# Reading mutations in a nanobody against an NTF2 family protein

The target is a nuclear transport factor 2 (NTF2) family protein from Alphaproteobacteria, possibly just one domain of it.

Target sequence: MSNFEDLKAISAVAKLYFDGTHYSDGDKMERAFAEGCQIIGKTMREERDDWIASIRKRPSPDSKGAAYDYEIQAITIDNGVATAKLLTPINGMVFTDIMTLLKGEDGVWRVFAKVFYRQK

Starting nanobody: QVQLVESGGGLVQPGGSLRLSCAASRSFDDLLYMGWYRQAPGKERESVASHFIGGFIYYADSVKGRFTISRDNAKNTVYLQMNSLKPEDTAVYYCTTEDDESGIQSWGQGTQVTVSS

The two are predicted to dock like this:
């Protein structure tokens, strides 16, 4: 029962991320990603605020006619810690995102790190 | 608001199968999930299965391996295939969805499933 409520909350965080990236909505990104969150790829590392600023500036995938094809492939929850594995097709590329989440003392789940890998 | 209409309930013998359908009155592009709850007499309503945005699927432990949820986005319809039914599955089954921003749930009127020999 409580696990289902956390699944809903974590899925809502993922939806904020999908909407944030798809519509270039930095406010939704700030709701999903904790302050100080690190965005880490094989050859890059970027702090949350810089990353979100770049998303706000780009033409949105929606404005280019991109399909909304984001996936949640797995969620694992252990008390107030979770991971989410996502598939994100963005700008002709396909990424695997592994997100680590914490449930804050305010009861709100947020992403504290996103590690990603470009599949194509 | 979103209106949800369930169908496919009925009386079935133990070990039998039923397929429930839930049709929505309009598109759910901003919905967090579509899913099924059930309520047996004298018990609290419980989540059975849900199909979340992004394709993640939840099943309650009591139904894993027996029930399969699926979704047809073109028809705004979610299905629950219920196999190997047991008397313990007897309940009113409700289709539900939830708006991700407001948290407001919409509920169908329910469809009765009775598993009895």
């Amino acid at each position: 029962m409580s696990n289902f409520e956390d699944l809903k909350a974590i899925s809502a965080v993922a939806k904020l991320y999908f909407d944030g990236t798809h519509y270039s909505d930095g406010d939704k990104m700030e709701r999903a990603f904790a302050e100080g969150c690190q965005i880490i790829g094989k050859t890059m590392r970027e702090e949350r605020d810089d990353w979100i600023a770049s998303i706000r500036k780009r033409p949105s995938p929606d404005s280019k006619g991109a399909a909304y094809d984001y996936e949640i492939q797995a969620i694992t929850i252990d008390n107030g810690v979770a991971t989410a594995k996502l598939l994100t097709p963005i700008n002709g590329m396909v990424f695997t995102d592994i997100m680590t989440l914490l449930k804050g003392e305010d009861g709100v789940w947020r992403v504290f790190a996103k590690v990603f890998y470009r599949q194509k | 608001q979103v209106q949800l209409v369930e169908s496919g309930g009925g009386l079935v013998q133990p070990g039998g199968s039923l397929r429930l359908s839930c049709a929505a009155s309009r598109s759910f592009d901003d919905l967090l999930y579509m899913g099924w709850y059930r309520q047996a007499p004298g018990k609290e309503r419980e989540s059975v299965a849900s199909h979340f945005i992004g394709g993640f699927i939840y099943y309650a432990d009591s139904v894993k391996g027996r029930f399969t949820i699926s979704r047809d986005n073109a028809k705004n319809t979610v299905y629950l295939q219920m196999n190997s039914l047991k008397p313990e599955d007897t309940a009113v089954y409700y289709c539900t969805t939830e708006d991700d921003e407001s948290g407001i749930q919409s509920w169908g009127q329910g469809t009765q499933v009775t598993v009895s020999s």

The target site combines a helical face, including Phe4, Leu7, Lys8, Ser11, Ala12, Lys15 and Asp19, with a strand running from Glu71 to Ile75. The nanobody's CDR1 and CDR3 loops meet the helical face, while CDR2 spans helix and strand.

All structures here, and all verdicts on whether binding rises, falls or holds, come from computation rather than measurement. Residues are numbered sequentially along each chain, not by an antibody scheme. Each mutant is built on and compared with the current lead, initially the starting nanobody, which stays in place unless a replacement is stated.

## Mutant 1

What do p.Tyr33Phe, p.Phe56Leu, p.Tyr58Arg and p.Asp100Glu do together?

Prediction: They greatly destabilize the complex. In CDR2, Leu56 loses target Leu7 and Ala74, while Arg58 gives up target Phe4 but hydrogen-bonds to the Ile75 backbone. Glu100 in CDR3 loses the salt bridge to target Lys15, and Phe33 keeps its contacts. Thinner hydrophobic packing is a plausible cause, though no single mutation can be blamed.

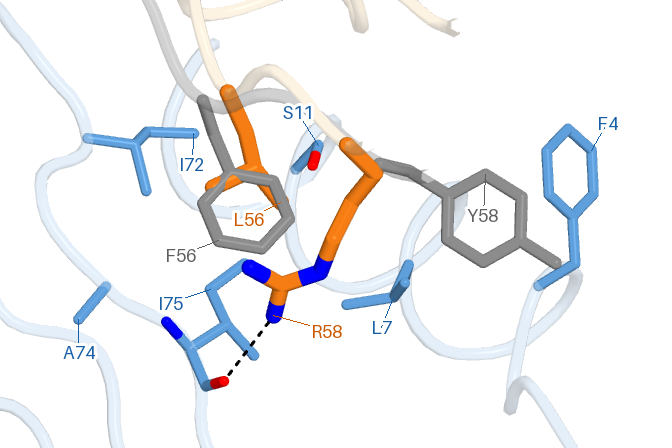
p.Phe56Leu and p.Tyr58Arg near target Phe4, Leu7, Ala74 and Ile75, with old side chains gray, new ones orange and target residues blue. Here and below, any dashes link polar atoms that lie close in one sampled model; the text counts only contacts that most of the models share.

## Mutant 2

How does p.Leu32Lys in CDR1 fare?

Prediction: The complex is strongly destabilized. Leu32 rests against target Lys8, Ser11 and Ala12, whereas lysine only grazes Lys8. A positive charge probably suits this lysine-flanked patch poorly.

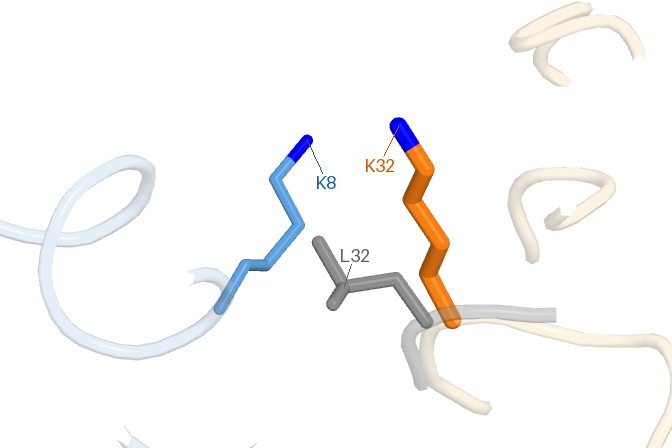
p.Leu32Lys near target Lys8, with the old binder overlaid on the new pose.

## Mutant 3

What follows from p.Phe56Met with p.Tyr58Ser?

Prediction: The pair sharply destabilizes the complex, and no reliable binding pose emerges. The original rings together cover target Phe4, Leu7, Ile72, Ala74 and Ile75. A flexible chain and a small polar group presumably cannot replace that surface.

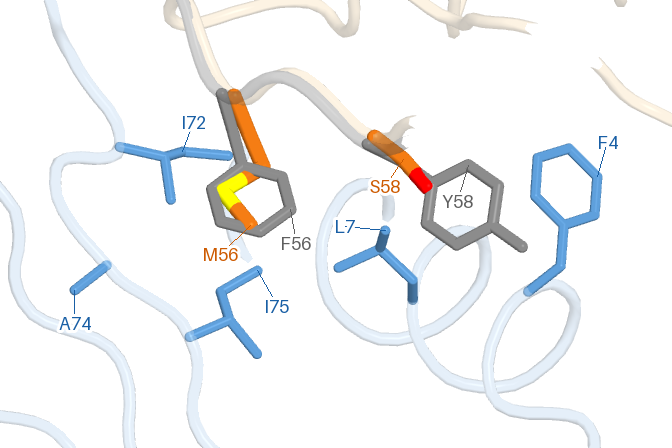
p.Phe56Met and p.Tyr58Ser with target Phe4, Leu7, Ile72, Ala74 and Ile75.

## Mutant 4

What is the effect of p.Ser50Met in CDR2?

Prediction: It destabilizes the complex. Both side chains touch target Phe4, so the contacts do not explain the result. Methionine may crowd a spot already shared with nanobody Tyr37, Ser47 and Phe52.

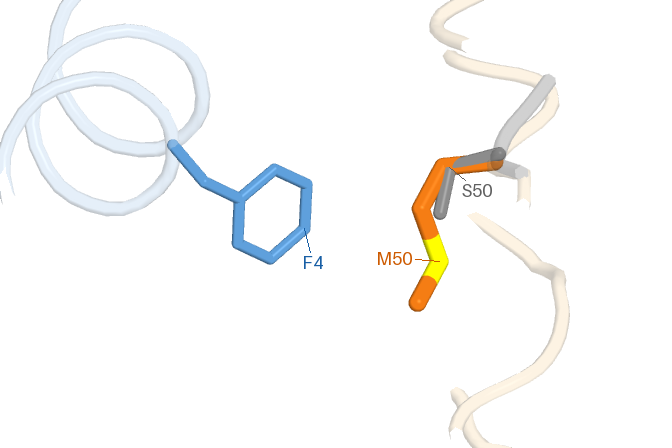
p.Ser50Met beside target Phe4.

## Mutant 5

How do p.Gly54Val and p.Tyr58Asn affect binding?

Prediction: Stability drops steeply, and the nanobody cannot be placed with confidence. In the current lead, Gly54 forms a backbone-to-backbone hydrogen bond with target Ile72. Branched valine may disturb that geometry, while asparagine removes the ring covering target Phe4 and Leu7.

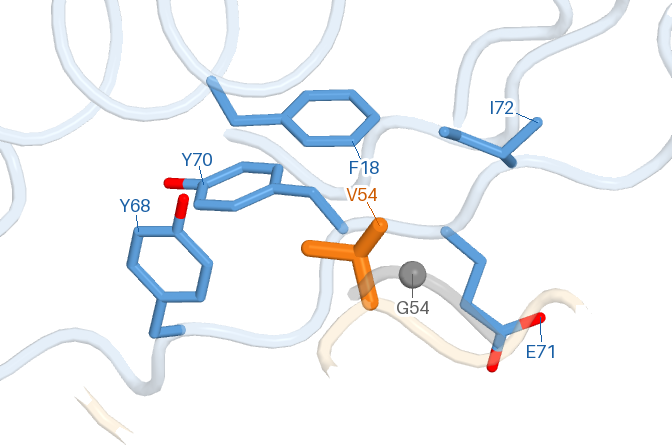
p.Gly54Val near target Tyr70, Glu71 and Ile72.

## Mutant 6

What happens with p.Leu32Val and p.Glu98Arg?

Prediction: Together they destabilize the complex severely. The shorter Val32 keeps target Ser11 and Ala12 but no longer reaches Lys8. In CDR3, Arg98 replaces a salt bridge to that same lysine with glancing contact. Both mutations thus appear to loosen the hold on Lys8.

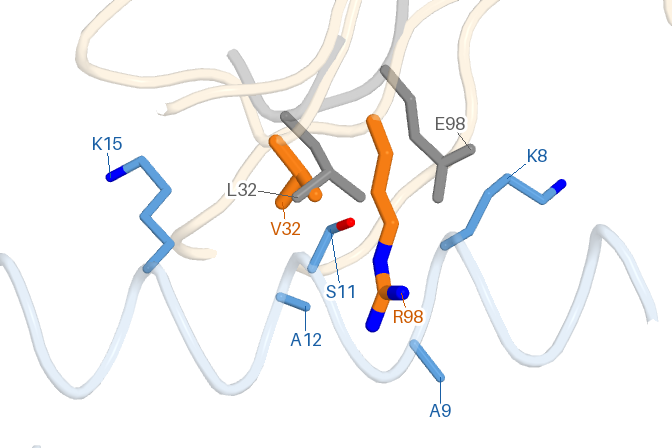
p.Leu32Val and p.Glu98Arg around target Lys8, Ala9, Ser11 and Ala12.

## Mutant 7

What does p.Asp100Ala do in CDR3?

Prediction: It stabilizes the complex, and this mutant becomes the current lead. Asp100 forms a salt bridge with target Lys15 but also sits near the negative Asp19. Alanine still touches Lys15, and nanobody Ile53 gains contact with target Ile72. Relief from repulsion may outweigh the lost bridge, since exposed ion pairs often contribute little.

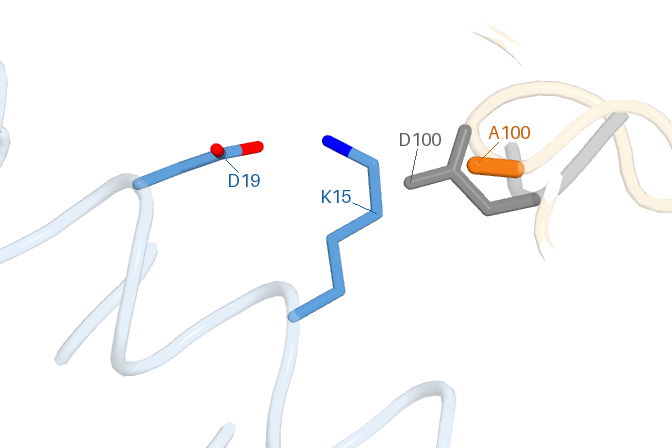
p.Asp100Ala beside target Lys15 and Asp19.

## Mutant 8

What comes of combining p.Phe28Ile, p.Ser102Thr, p.Ile104Glu and p.Gln105Glu?

Prediction: Stability is essentially unchanged, and the mutations are not kept. Positions 28, 102 and 104 make no lasting target contact before or after. Glu105 in CDR3 gains a salt bridge to target Lys8, perhaps adding little because nanobody Glu98 already supplies one. Nanobody Ile53 also loses target Ile72.

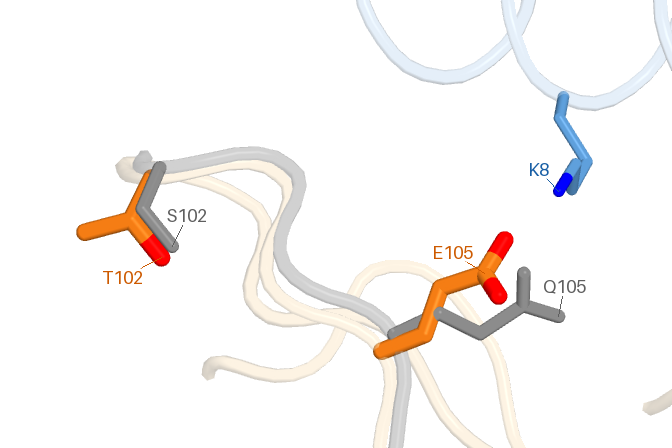
p.Gln105Glu and p.Ser102Thr with target Lys8.

## Mutant 9

How does the complex respond to p.Tyr33Arg in CDR1?

Prediction: It is destabilized. Arginine lies against target Phe4 and Lys8, as tyrosine does, but brings a positive charge close to that lysine. Repulsion is the likely cost, and the contact between nanobody Ile53 and target Ile72 disappears too.

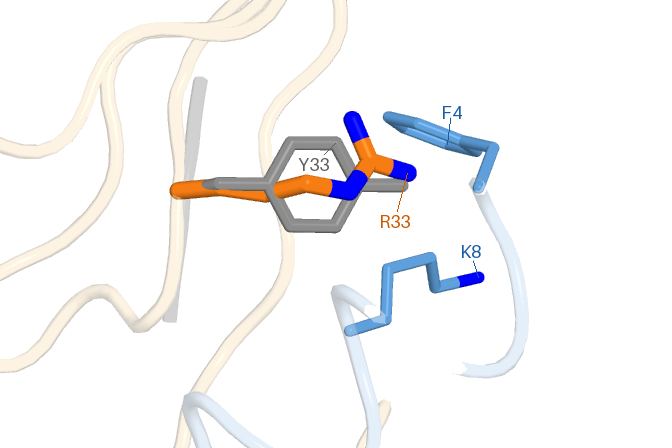
p.Tyr33Arg beside target Phe4 and Lys8.

## Mutant 10

What about p.Ile53Ala with p.Phe56Ile in CDR2?

Prediction: This combination destabilizes the complex. Ile53 nestles against target Lys15, Phe18 and Ile72, whereas alanine only skims the surface. Ile56 retains the target strand but misses Leu7. Both stay hydrophobic, which suggests that reach matters as well.

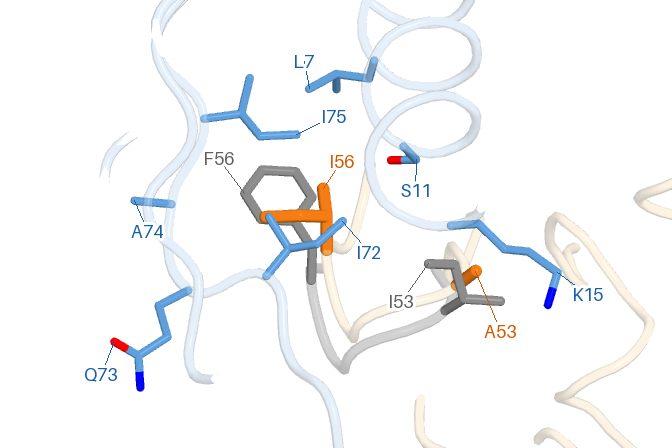
p.Phe56Ile and p.Ile53Ala near target Leu7, Lys15, Ile72, Ala74 and Ile75.

## Mutant 11

What results from p.Tyr33Pro, p.Ser50Gly, p.Ile53Gln and p.Gly54Ser?

Prediction: A large destabilization follows, with no dependable pose. The mutations remove a ring from target Phe4 and Lys8, make position 53 polar and alter backbone flexibility at three positions. Their effects cannot be separated.

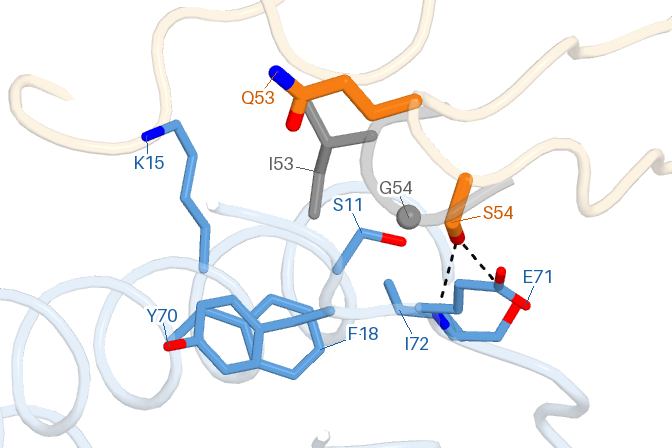
p.Gly54Ser and p.Ile53Gln with target Lys15, Phe18 and Ile72.

## Mutant 12

Where does p.Tyr33Trp leave the complex?

Prediction: Stability stays about the same, so Tyr33 remains. Tryptophan also covers target Phe4 and Lys8, although nanobody Leu32 and Glu98 lose their contacts with that lysine. The position seems to accept a larger ring without profiting from it.

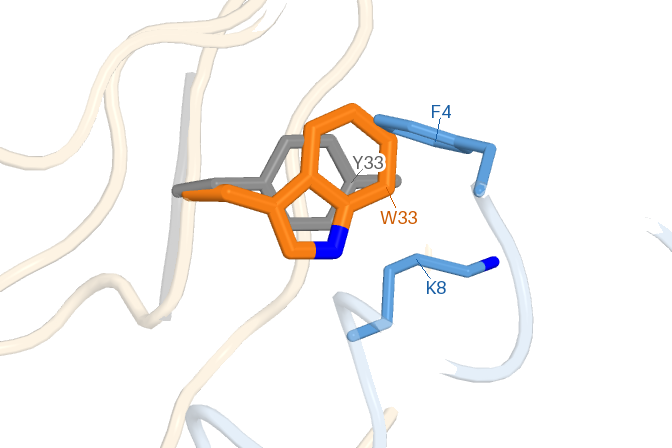
p.Tyr33Trp beside target Phe4 and Lys8.

## Mutant 13

How do p.Gly54Arg and p.Gln105Glu fare together?

Prediction: They strongly destabilize the complex. Arg54 touches target Tyr68 and hydrogen-bonds to its backbone, but the backbone bond to Ile72 is gone. Glu105 again pairs with target Lys8. Because Glu105 is tolerated in mutant 8, suspicion falls on replacing the glycine.

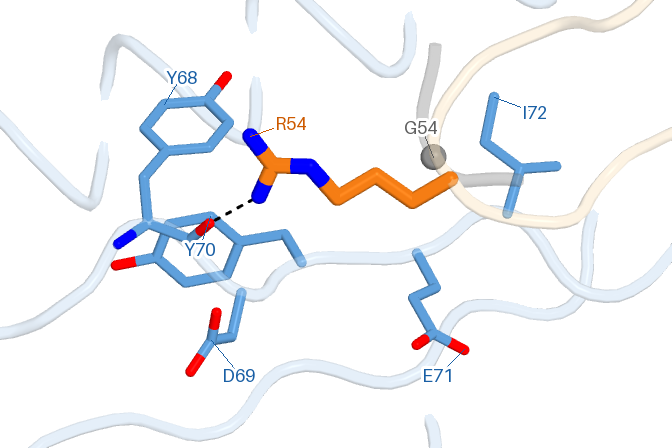
p.Gly54Arg alongside target Tyr68 through Ile72.

## Mutant 14

What do p.Phe52Gln, p.Ile53Asp, p.Phe56Trp and p.Glu98Thr bring?

Prediction: The complex is heavily destabilized, and its pose is uncertain. In the current lead, Phe52 of CDR2 contacts target Phe4, Leu7, Lys8 and Ser11. Making both it and Ile53 polar probably undermines the central packing, though the other two mutations may contribute.

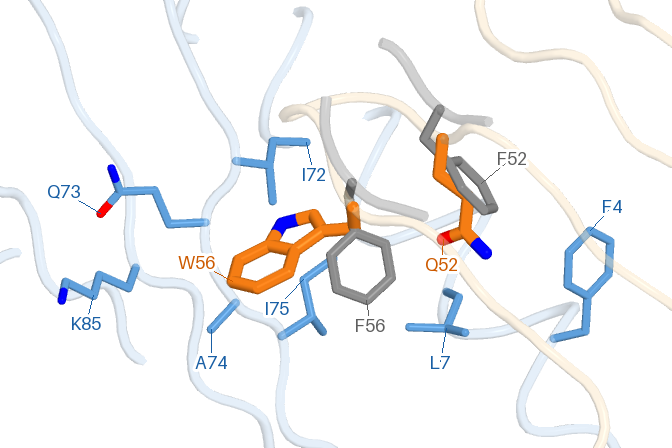
p.Phe56Trp and p.Phe52Gln, overlaid on the earlier design's pose, near target Phe4, Leu7 and Ile72 through Ile75.

## Mutant 15

What is the outcome of p.Glu98Gln with p.Gln105Glu?

Prediction: The pair stabilizes the complex and is carried forward in the current lead. The salt bridge to target Lys8 passes from position 98 to Glu105, despite the nearby negative target Glu5, and Gln98 only brushes the lysine. Comparison with mutant 8 hints that one acidic partner serves better than two, but other residues differ there as well.

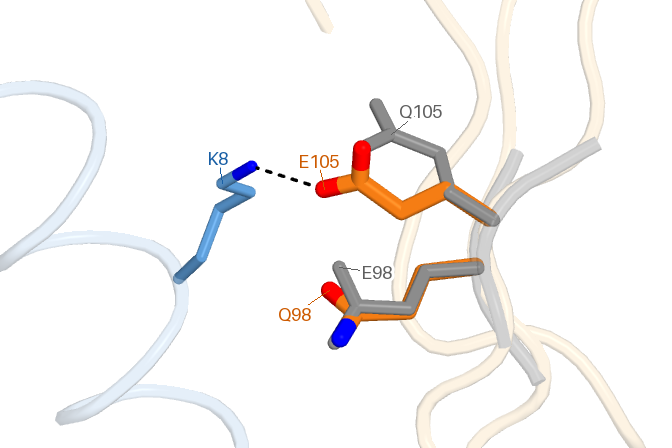
p.Gln105Glu and p.Glu98Gln around target Lys8.

## Mutant 16

How do p.Phe56Tyr, p.Gln98Glu, p.Ala100Asp and p.Ser102Thr change matters?

Prediction: They destabilize the complex considerably. Tyr56 keeps the phenylalanine's contacts, and Thr102 stays clear of the target. Glu98 and Asp100 regain salt bridges to target Lys8 and Lys15, while nanobody Ile53 loses target Ile72. Both acids reverse earlier accepted mutations, suggesting that clustered negative charge in CDR3 costs more than these bridges return.

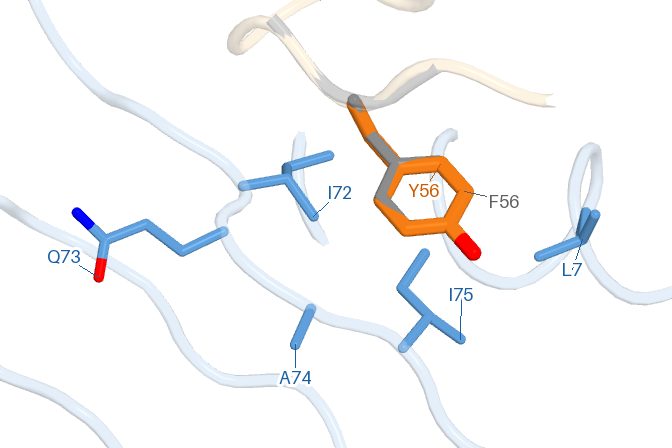
p.Phe56Tyr against target Leu7 and Ile72 through Ile75.

## Mutant 17

What does p.Tyr58Arg do alone?

Prediction: Stability falls sharply. Arginine keeps contact with target Leu7 but loses Phe4. A flat aromatic ring apparently suits this hydrophobic pair much better than a flexible, charged chain. This mutation may also explain part of the result for mutant 1.

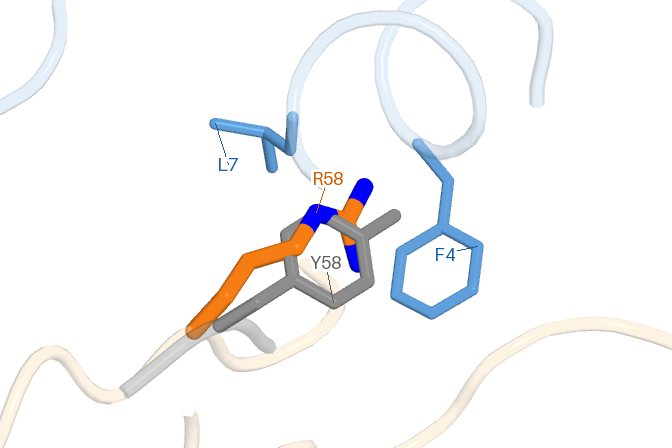
p.Tyr58Arg beside target Phe4 and Leu7.

## Mutant 18

What is the joint effect of p.Phe28Met, p.Tyr33Phe, p.Gly55Asn and p.Phe56Tyr?

Prediction: They stabilize the complex, making this mutant the current lead. Met28 has no steady contact, Phe33 still rests on target Lys8, and Tyr56 preserves the packing on target Leu7 and the strand. Asn55 in CDR2 adds only a light touch on target Glu71. These contacts do not explain the gain, and no single mutation can take the credit.

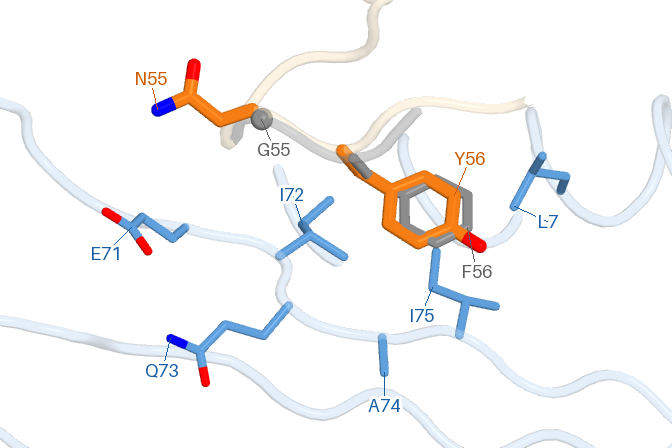
p.Phe56Tyr and p.Gly55Asn near target Leu7 and Glu71 through Ile75.

## What the target wants

Mutant 18 is the best design overall, with a confidently modelled interface and a complex predicted to be far more stable than the starting one. It carries p.Phe28Met, p.Tyr33Phe, p.Gly55Asn, p.Phe56Tyr, p.Glu98Gln, p.Asp100Ala and p.Gln105Glu.

Final nanobody: QVQLVESGGGLVQPGGSLRLSCAASRSMDDLLFMGWYRQAPGKERESVASHFIGNYIYYADSVKGRFTISRDNAKNTVYLQMNSLKPEDTAVYYCTTQDAESGIESWGQGTQVTVSS

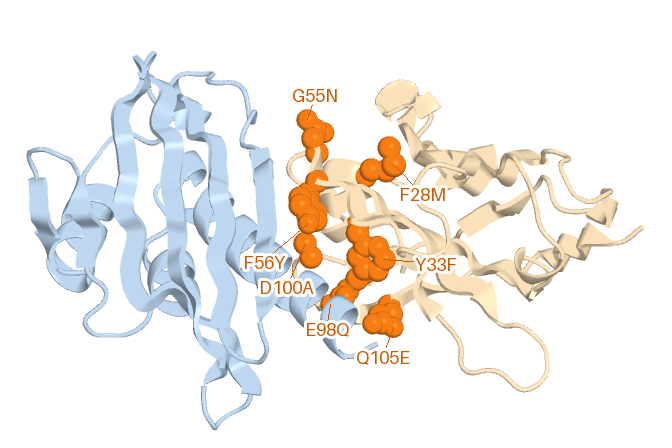
The whole final complex, with the target pale blue, the nanobody pale orange and side chains that differ from the start as orange spheres.

The predictions favor an interface carried by CDR2. Aromatic rings at nanobody positions 52, 56 and 58 cover target Phe4, Leu7 and the strand from Ile72 to Ile75, and Ile53 reaches target Lys15, Phe18 and Ile72. Gly54 supplies the backbone hydrogen bond, and serine is preferred to methionine at 50. Much of this evidence comes from combined mutations, so the individual preferences are inferences.

Around target Lys8, the predictions favor leucine at nanobody position 32, an aromatic ring at 33 and one acidic partner at 105, with neutral residues at 98 and 100. They disfavor positive charges near that lysine, smaller or polar replacements for the hydrophobic residues of CDR2, side chains at 54, and extra CDR3 acids, even ones that form salt bridges.